Acyl carrier protein poses a problem of mixed chemistry: at this site, hydrophobic side chains on its helices lie among acidic residues and polar backbone groups. A binder has to cover the greasy patches without stranding polar atoms that would otherwise face water. Here the target is a bacterial acyl carrier protein and the binder a 126-residue nanobody. All structures and outcomes are computed predictions, not laboratory measurements.

Target sequence: MTNLTRDDVLQTVRRLIVEVVGDDLDMTGPIELATSFGRDLELESIEFVALAEKLQQHYGDAVDFTAWLADKDLDEIIALTVGDLVEYIAACRS

Starting nanobody: QVQLQESGGGLVAAGGSLRLSCAASGNTEGIILTGWYRQAPGKERELVASIFGEHLISYADSVKGRFTISRDNAKNTVYLAMASLKPEDTAVYYCAAKQIPGGRFSGRGGSLSYYWGQGTQVTVSS

In silico complex, binder last:
């Protein structure tokens, strides 16, 4: 049950990352839970904001990315991984 | 290298309204999140409202429906409109901003940038 929920969230996150970044740049292998938005995907700040907006629109009131990010130090924000995002969303939907 | 200047605090009767302003100056590129925090005497500082990017807004439960955060990009200013004020809203209100320098989410450019205003007192009398 929980693994299916996380897999569904992961697939959605993957799709939205591709929508924001496009297919033209160096995605260094598959997007997995350990993939870092900064180090691995090298997102620009505006791209991360766009991703968060798309995810908020997709999940609606079930999530609150603004509050979630507001609780984090900048070190935590730039170290965020796909897995951190998937776990947050999954926890909100359970 | 960003300066935040708050204004709009003061004394107001219960049920009244105030609007706080947080004007940002300096190198404001890369600010991704701006928030209002408050700290009442003897309490921990709490997030009241925040705005992320253009449209993502969050409020603490205690202020939902009474407070509105908004942004004027032309003036580099974030506002907190406070209505139906209660004595429990009495606190020092702080504006804070998080900036990711260099245009990349990786934080290249070296420094994490937290900026805080000096705070503005809001006192709500019964």
């Amino acid at each position: 049950m929980t693994n299916l929920t996380r897999d569904d969230v992961l697939q959605t996150v993957r799709r939205l990352i591709v929508e924001v970044v496009g297919d033209d740049l160096d995605m260094t292998g598959p997007i997995e839970l350990a993939t870092s938005f900064g180090r691995d995907l090298e997102l620009e700040s505006i791209e991360f904001v766009a991703l968060a907006e798309k995810l908020q629109q997709h999940y609606g009131d079930a999530v609150d990315f603004t509050a979630w990010l507001a609780d984090k130090d900048l070190d935590e924000i730039i170290a965020l991984t796909v897995g951190d995002l998937v776990e947050y969303i999954a926890a909100c939907r359970s | 290298q960003v300066q935040l200047q708050e204004s709009g605090g003061g004394l107001v009767a219960a049920g009244g309204s105030l609007r706080l302003s947080c004007a940002a100056s300096g190198n404001t590129e890369g600010i991704i999140l701006t928030g209002w925090y408050r700290q009442a005497p003897g309490k921990e500082r709490e997030l009241v409202a925040s705005i992320f990017g253009e449209h993502l807004i969050s409020y603490a439960d205690s202020v939902k429906g009474r407070f509105t955060i908004s942004r004027d990009n032309a003036k580099n200013t974030v506002y907190l409109a406070m209505a139906s004020l209660k004595p429990e809203d009495t606190a020092v209100y702080y504006c804070a901003a998080k900036q990711i320098p260099g245009g990349r989410f990786s934080g290249r450019g070296g420094s994490l940038s937290y900026y805080w205003g000096q705070g503005t007192q809001v006192t709500v009398s019964s």

Numbering is sequential along each chain rather than by an antibody scheme. Each trial makes replacements in the incumbent, the best binder so far, and is judged against it.

Trial 1. Binder Phe52 in CDR2 lies against target Phe48, Val49, Ala52, Thr66 and Leu69, while Arg108 in CDR3 has no lasting contact. What happens to predicted affinity with Phe52 to Leu and Arg108 to Lys?

Result: Predicted affinity rises, and both replacements are kept. Leu52 touches only target Thr66 and Leu69, and Lys108 stays free. The smaller side chain may fit more comfortably, but this trial cannot separate the two replacements.

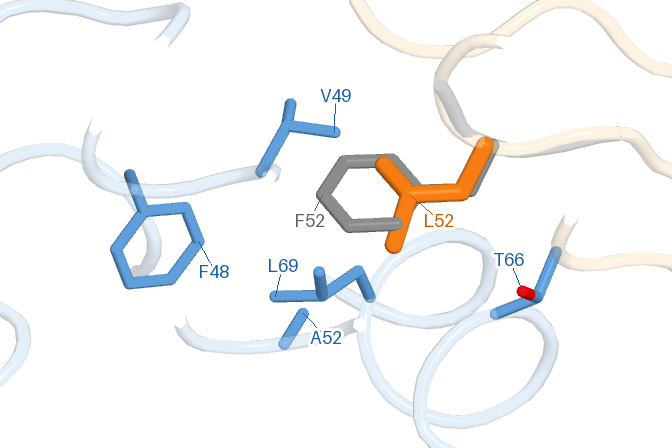
Phe52 to Leu beside target Phe48, Val49, Ala52, Thr66 and Leu69, with the old side chain gray, the new one orange and target residues blue. Throughout, dashed lines are the polar contacts of just the one model drawn; the text counts only contacts that most of the models share.

Trial 2. Binder Ile57 in CDR2 grazes target Thr66, and Leu112 in CDR3 rests on target Leu74, Ile77 and Ile78. What do Ile57 to Leu and Leu112 to Phe do to modelled affinity?

Result: They leave it about the same, so the incumbent stays. Leu57 still grazes Thr66, while Phe112 finds no steady partner. New contacts from binder Leu52 and Phe105 may offset that loss.

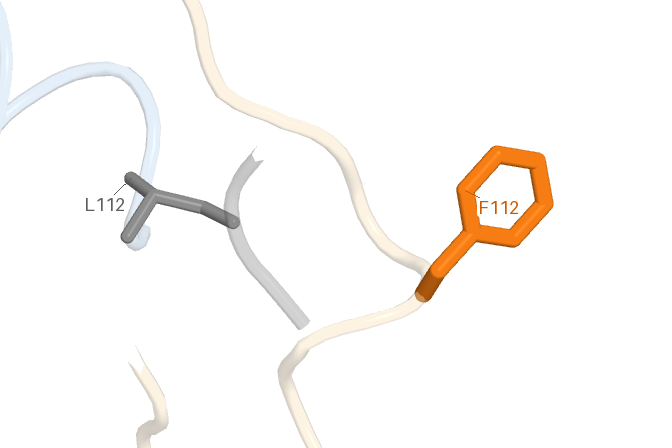
Leu112 to Phe, with the old binder laid onto the new pose and no target residue near enough to draw.

Trial 3. Binder Phe105 in CDR3 nestles against target Phe37, Gly38 and Phe48, and its backbone hydrogen-bonds to that of target Leu43. Is the binder predicted to attach better after Phe105 to Tyr?

Result: No, it is predicted to attach less well, and the replacement is dropped. Tyr105 loses all those contacts and only brushes target Ile78. This largely hydrophobic pocket probably has neither room nor a partner for the hydroxyl.

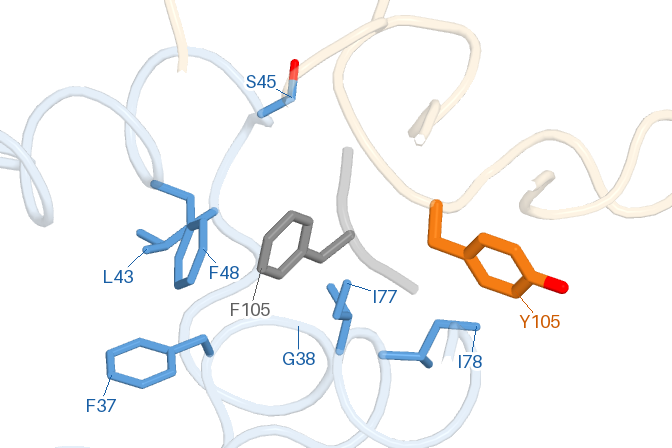
Phe105 to Tyr amid target Phe37, Gly38, Leu43, Phe48, Ile77 and Ile78.

Trial 4. In CDR3, binder Lys98 hydrogen-bonds to the target backbone at Leu69, Ala70 and Lys72 and touches Ile77. Binder Arg104 bonds to the backbone of target Glu42 and forms a salt bridge with Glu44. What happens to computed binding with Lys98 to Tyr and Arg104 to Val?

Result: It likely goes down, and neither is kept. Tyr98 retains only the Lys72 bond and Ile77 contact, and Val104 disengages. Losing two positive charges against an acidic target is a plausible cause, though their shares are unknown.

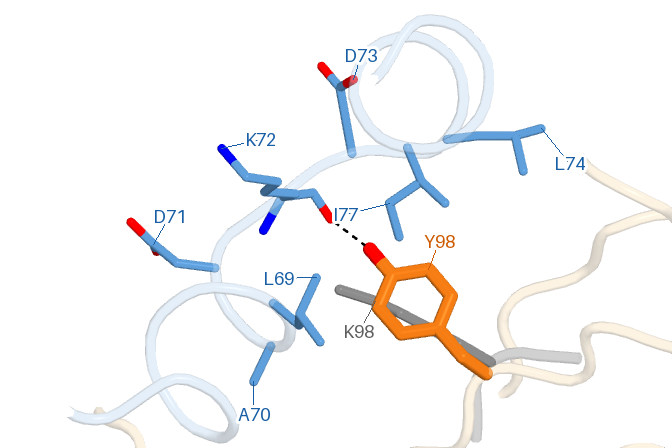
Lys98 to Tyr near target Leu69, Ala70, Lys72 and Ile77.

Trial 5. Binder Ser58 in CDR2 hydrogen-bonds to target Asp64 and touches Thr66 and Ala67, while Ile100 in CDR3 meets target Ser45. Do Ser58 to Thr and Ile100 to Leu make a weaker predicted binder?

Result: Not weaker; it is predicted to be stronger, and both join the incumbent. The contacts are unchanged, so they do not explain the gain. Threonine keeps the hydroxyl and adds a methyl that may improve the fit, but either replacement could be responsible.

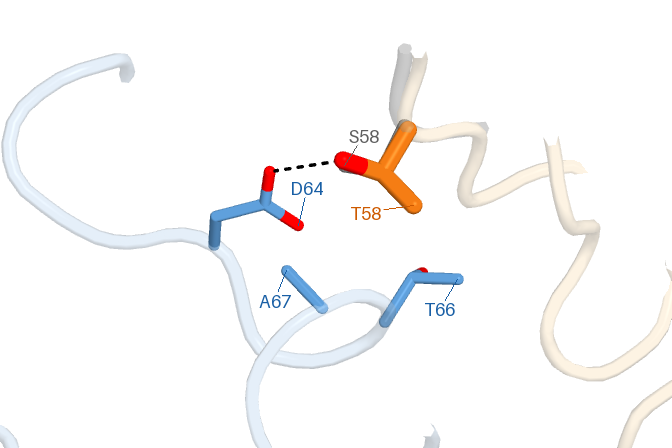
Ser58 to Thr beside target Asp64, Thr66 and Ala67.

Trial 6. Binder Tyr114 in CDR3 has no persistent contact with the target. What is the predicted binding consequence of Tyr114 to Asp?

Result: Improvement. The replacement is carried forward. Asp114 merely skims target Leu74, and binder Lys98 trades its hydrogen bonds to target Leu69 and Ala70 for packing against Ala70. These contacts offer no clear reason for the gain.

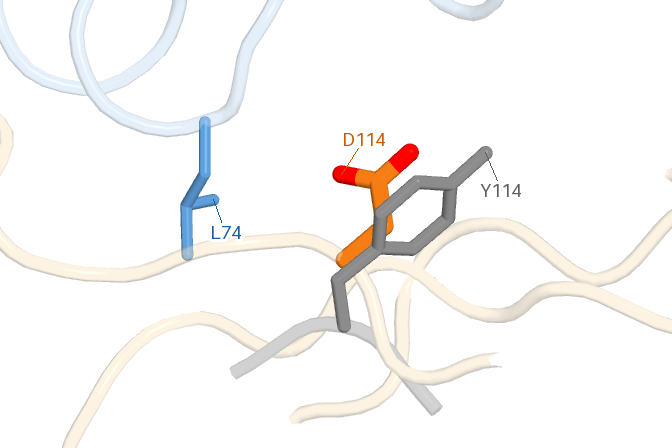
Tyr114 to Asp near target Leu74.

Trial 7. Binder Leu56 in CDR2 leans on target Ala52, Glu53 and Gln56, with a backbone hydrogen bond to Thr66. Binder Gly109 in CDR3 has no steady contact. What happens to modelled affinity when Leu56 to Gly and Gly109 to Ser are introduced?

Result: Modelled affinity falls sharply, and both are discarded. Gly56 keeps the backbone bond but has no side chain to cover the helix, while Ser109 remains unengaged. The lost packing is the likelier cause, though it is not tested alone.

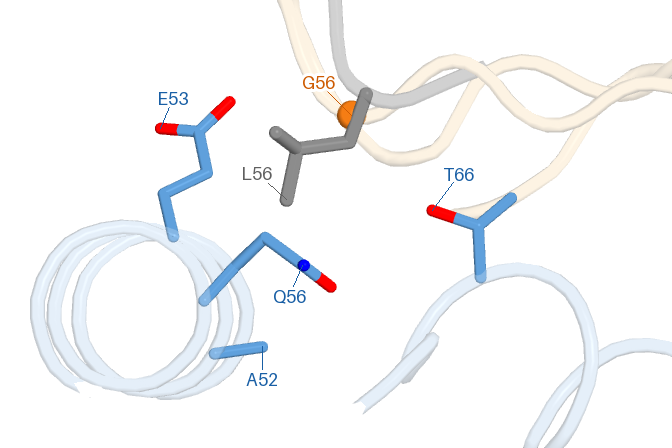
Leu56 to Gly beside target Ala52, Glu53, Gln56 and Thr66.

Trial 8. Binder Ile57 makes only glancing contact with target Thr66. What does Ile57 to Thr do to predicted affinity?

Result: It raises predicted affinity, and this variant becomes the incumbent. Thr57 lightly touches target Asp64 as well as Thr66. A small polar residue may suit this edge of the site, but such faint contacts explain little.

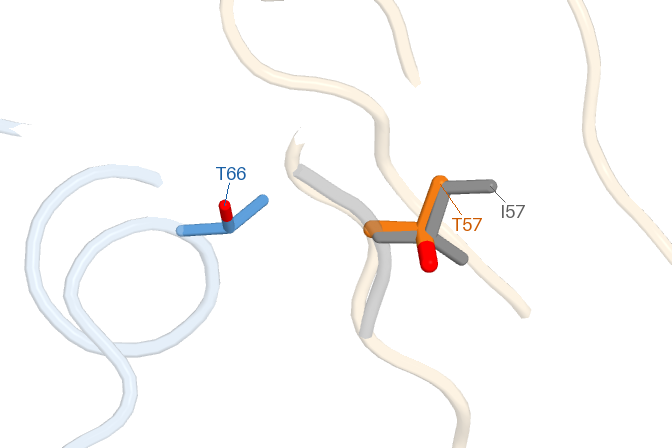
Ile57 to Thr near target Thr66.

Trial 9. Binder Lys98 now lies along target Ala70 and Ile77 and hydrogen-bonds to the backbone of Lys72. Does the modelled binder attach better after Lys98 to Leu?

Result: No, it attaches far less well in the model, so lysine stays. Leu98 keeps only the Ile77 contact. Lysine's amine probably suits the exposed backbone carbonyls at the end of the target helix, which leucine's side chain cannot hydrogen-bond to.

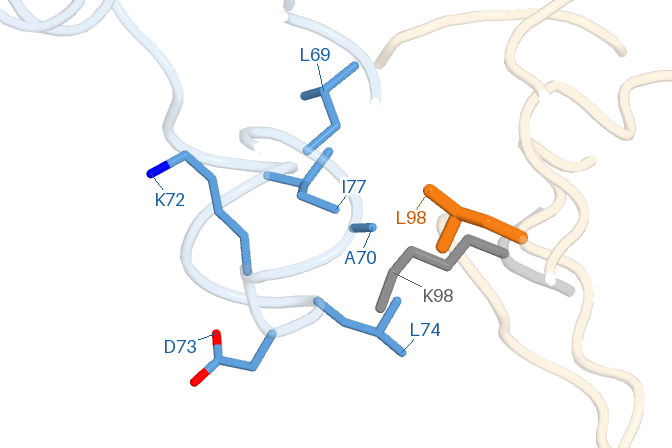
Lys98 to Leu near target Leu69, Ala70, Lys72 and Ile77.

Trial 10. Binder Ser106 in CDR3 just reaches target Ile78. What happens to predicted binding in the Ser106 to Ile variant?

Result: It likely goes down, and the incumbent stands. Ile106 still only brushes Ile78, while binder Leu56 loses target Ala52. The added hydrophobic bulk seems to find nothing to bury itself against.

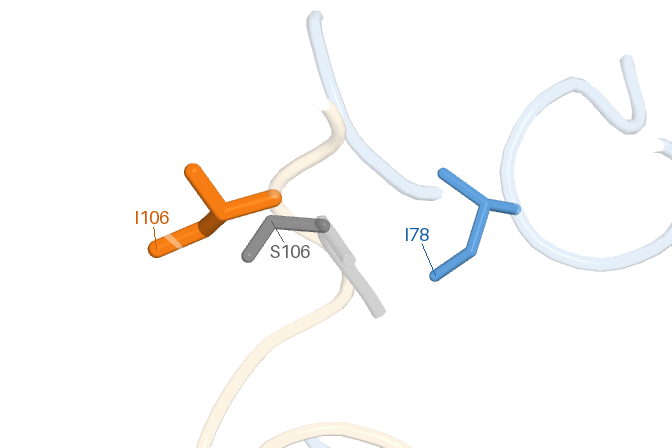
Ser106 to Ile near target Ile78.

Trial 11. Binder Leu33 in CDR1 sits against target Leu69 and Ala70, and Leu56 holds target Ala52, Glu53, Gln56 and Thr66. Do Leu33 to Phe and Leu56 to Phe weaken predicted binding?

Result: Yes, it is predicted to be much weaker, and both are dropped. Phe33 exchanges Leu69 for Thr66, and Phe56 loses Ala52 and the backbone bond to Thr66. One or both rings may be too bulky to seat as leucine does.

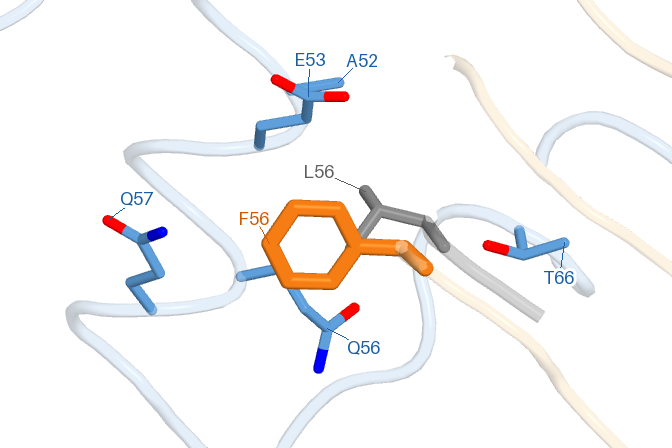
Leu56 to Phe beside target Ala52, Glu53, Gln56 and Thr66.

Trial 12. Binder Ser50 in CDR2 sits just within reach of target Thr66 and Ala70. What is the computed effect on binding of Ser50 to His?

Result: Decline. It is a large one, and serine is retained. His50 presses on Ala70, but binder Lys98 loses its packing there and binder Phe105 loses target Ile78. The ring probably crowds a narrow gap.

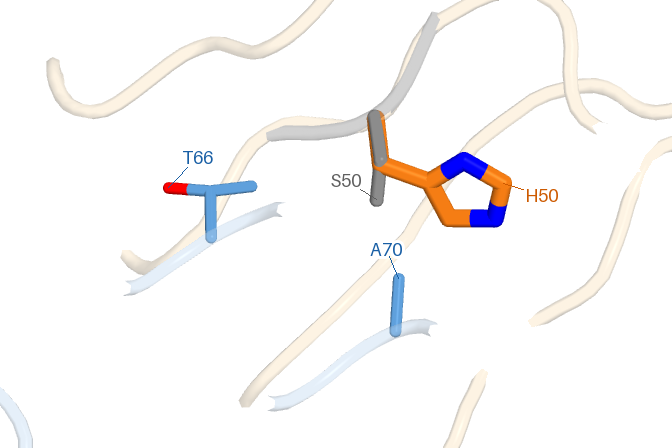
Ser50 to His near target Thr66 and Ala70.

Trial 13. Binder Thr58 hydrogen-bonds to target Asp64 and lies against Thr66 and Ala67. What happens to expected affinity with Thr58 to Lys?

Result: Expected affinity falls steeply, and threonine stays. The complex can no longer be placed reliably, so no new contacts can be read. Although lysine could in principle pair with Asp64, it may be too long for a spot that accepts serine and threonine.

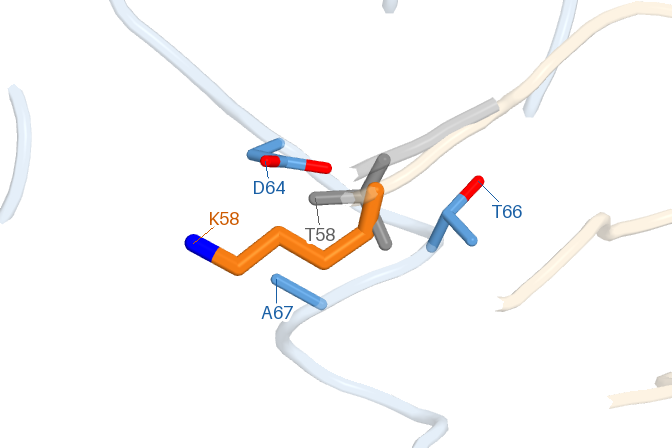
Thr58 to Lys near target Asp64, Thr66 and Ala67.

Trial 14. Binder Gly30 in CDR1 is in faint contact with target Ser45. What does Gly30 to Asn do to modelled affinity?

Result: It reduces modelled affinity and is not adopted. Asn30 touches and hydrogen-bonds to Ser45, while binder Leu56 loses target Ala52. The new bond may not repay a cost in loop shape, since glycine allows unusual backbone angles.

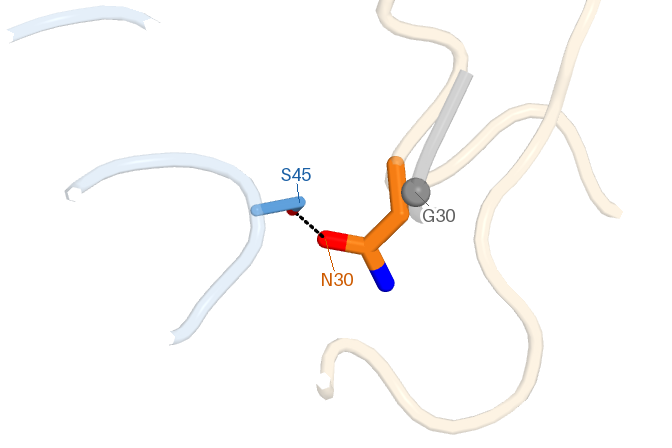
Gly30 to Asn beside target Ser45.

Trial 15. Binder Phe105 now contacts target Phe37, Gly38, Leu43, Phe48, Ile77 and Ile78, with its backbone bond to Leu43. Is attachment predicted to be better after Phe105 to Leu?

Result: No, it is predicted to be about as before, and the incumbent remains. Leu105 gives up the two isoleucines but keeps the rest. Taken with the tyrosine trial, this suggests that the pocket needs a nonpolar side chain, not necessarily an aromatic one.

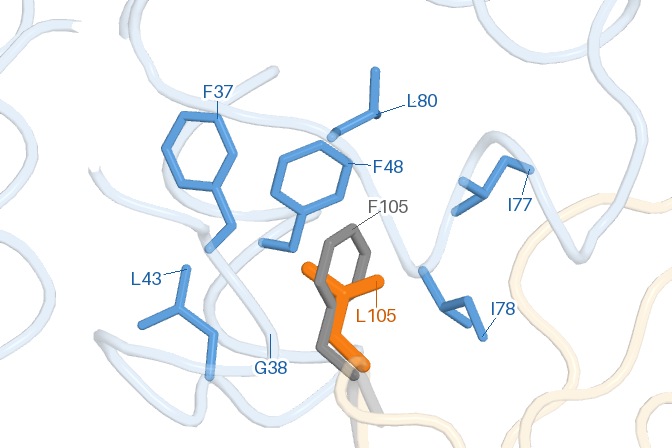
Phe105 to Leu amid target Phe37, Gly38, Leu43, Phe48, Ile77 and Ile78.

Trial 16. Binder Leu52 touches target Thr66 and Leu69. What happens to computed binding with Leu52 to Phe, which restores the starting residue?

Result: It likely goes far down, so leucine is kept. Phe52 regains target Phe48, Val49 and Ala52, yet binder Phe105 loses target Ile78. This lone replacement supports leucine as a contributor in the first trial. The ring touches more residues but perhaps keeps the rest of the binder from settling.

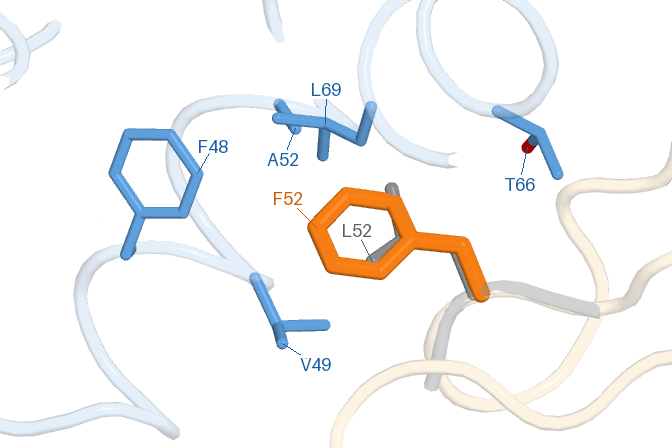
Leu52 to Phe beside target Phe48, Val49, Ala52, Thr66 and Leu69.

Trial 17. Binder Leu33 rests on target Leu69 and Ala70, and Leu112 on target Leu74. Do Leu33 to Tyr and Leu112 to Val make a weaker predicted binder?

Result: Yes, a far weaker one in the prediction, and neither is kept. No dependable arrangement of the complex emerges. Both variants with a ring at position 33 fare badly, which suggests crowding, but each carries a second replacement.

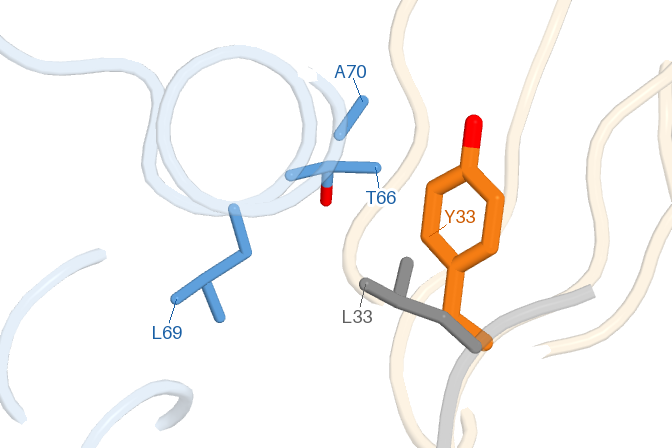
Leu33 to Tyr near target Thr66, Leu69 and Ala70.

Trial 18. Binder Ile51 in CDR2 skims target Thr66, and Ser106 skims target Ile78. How do Ile51 to Thr and Ser106 to Lys affect predicted binding?

Result: Decline. Both are set aside. Thr51 still skims Thr66, and Lys106 forms a salt bridge with target Glu42. However, binder Leu56 loses target Ala52 and its bond to Thr66, and binder Lys98 loses target Ile77. Those losses may outweigh the new charge pair, and either replacement could cause them.

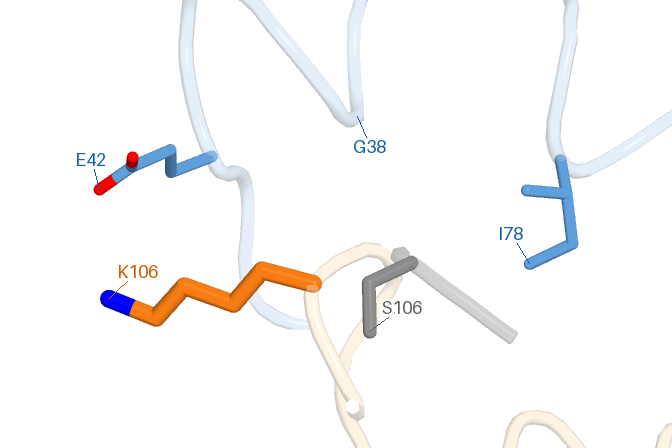
Ser106 to Lys near target Gly38, Glu42 and Ile78.

The best design is the incumbent from trial 8, predicted to bind far better than the start and with a confidently modelled interface. It carries Phe52 to Leu, Ile57 to Thr, Ser58 to Thr, Ile100 to Leu, Arg108 to Lys and Tyr114 to Asp.

Final nanobody: QVQLQESGGGLVAAGGSLRLSCAASGNTEGIILTGWYRQAPGKERELVASILGEHLTTYADSVKGRFTISRDNAKNTVYLAMASLKPEDTAVYYCAAKQLPGGRFSGKGGSLSDYWGQGTQVTVSS

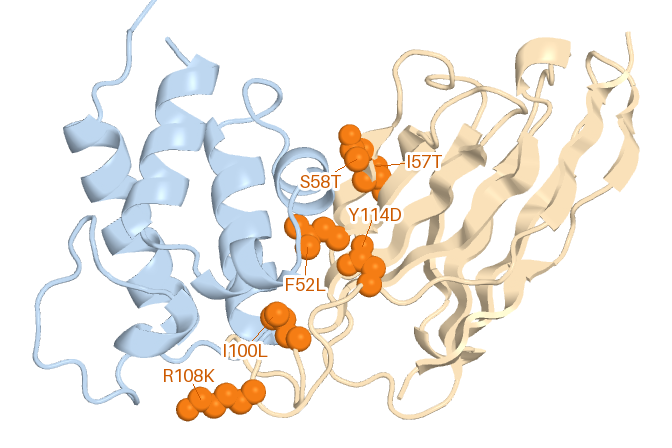
The whole final complex, with the target pale blue, the binder pale orange and side chains that differ from the start as orange spheres.

Against this target, the predictions favor leucines at binder positions 33, 52 and 56, covering target Leu69, Ala70 and Thr66 and the helix face from Ala52 to Gln56. They favor Phe or Leu at binder position 105, in the pocket around target Phe37, Leu43 and Phe48. The preferred polar anchors are a short hydroxyl side chain at binder position 58 for target Asp64, and lysine at 98 for the target backbone at Lys72. At the binder's margins, Thr57 and Asp114 help for less clear reasons, and small residues do best at 30, 50 and 106.

The predictions argue against rings at binder positions 50 and 52, and less certainly at 33 and 56, as well as tyrosine at 105, lysine at 58 and leucine at 98. An extra hydrogen bond or salt bridge at the rim is not expected to pay if the central contacts loosen.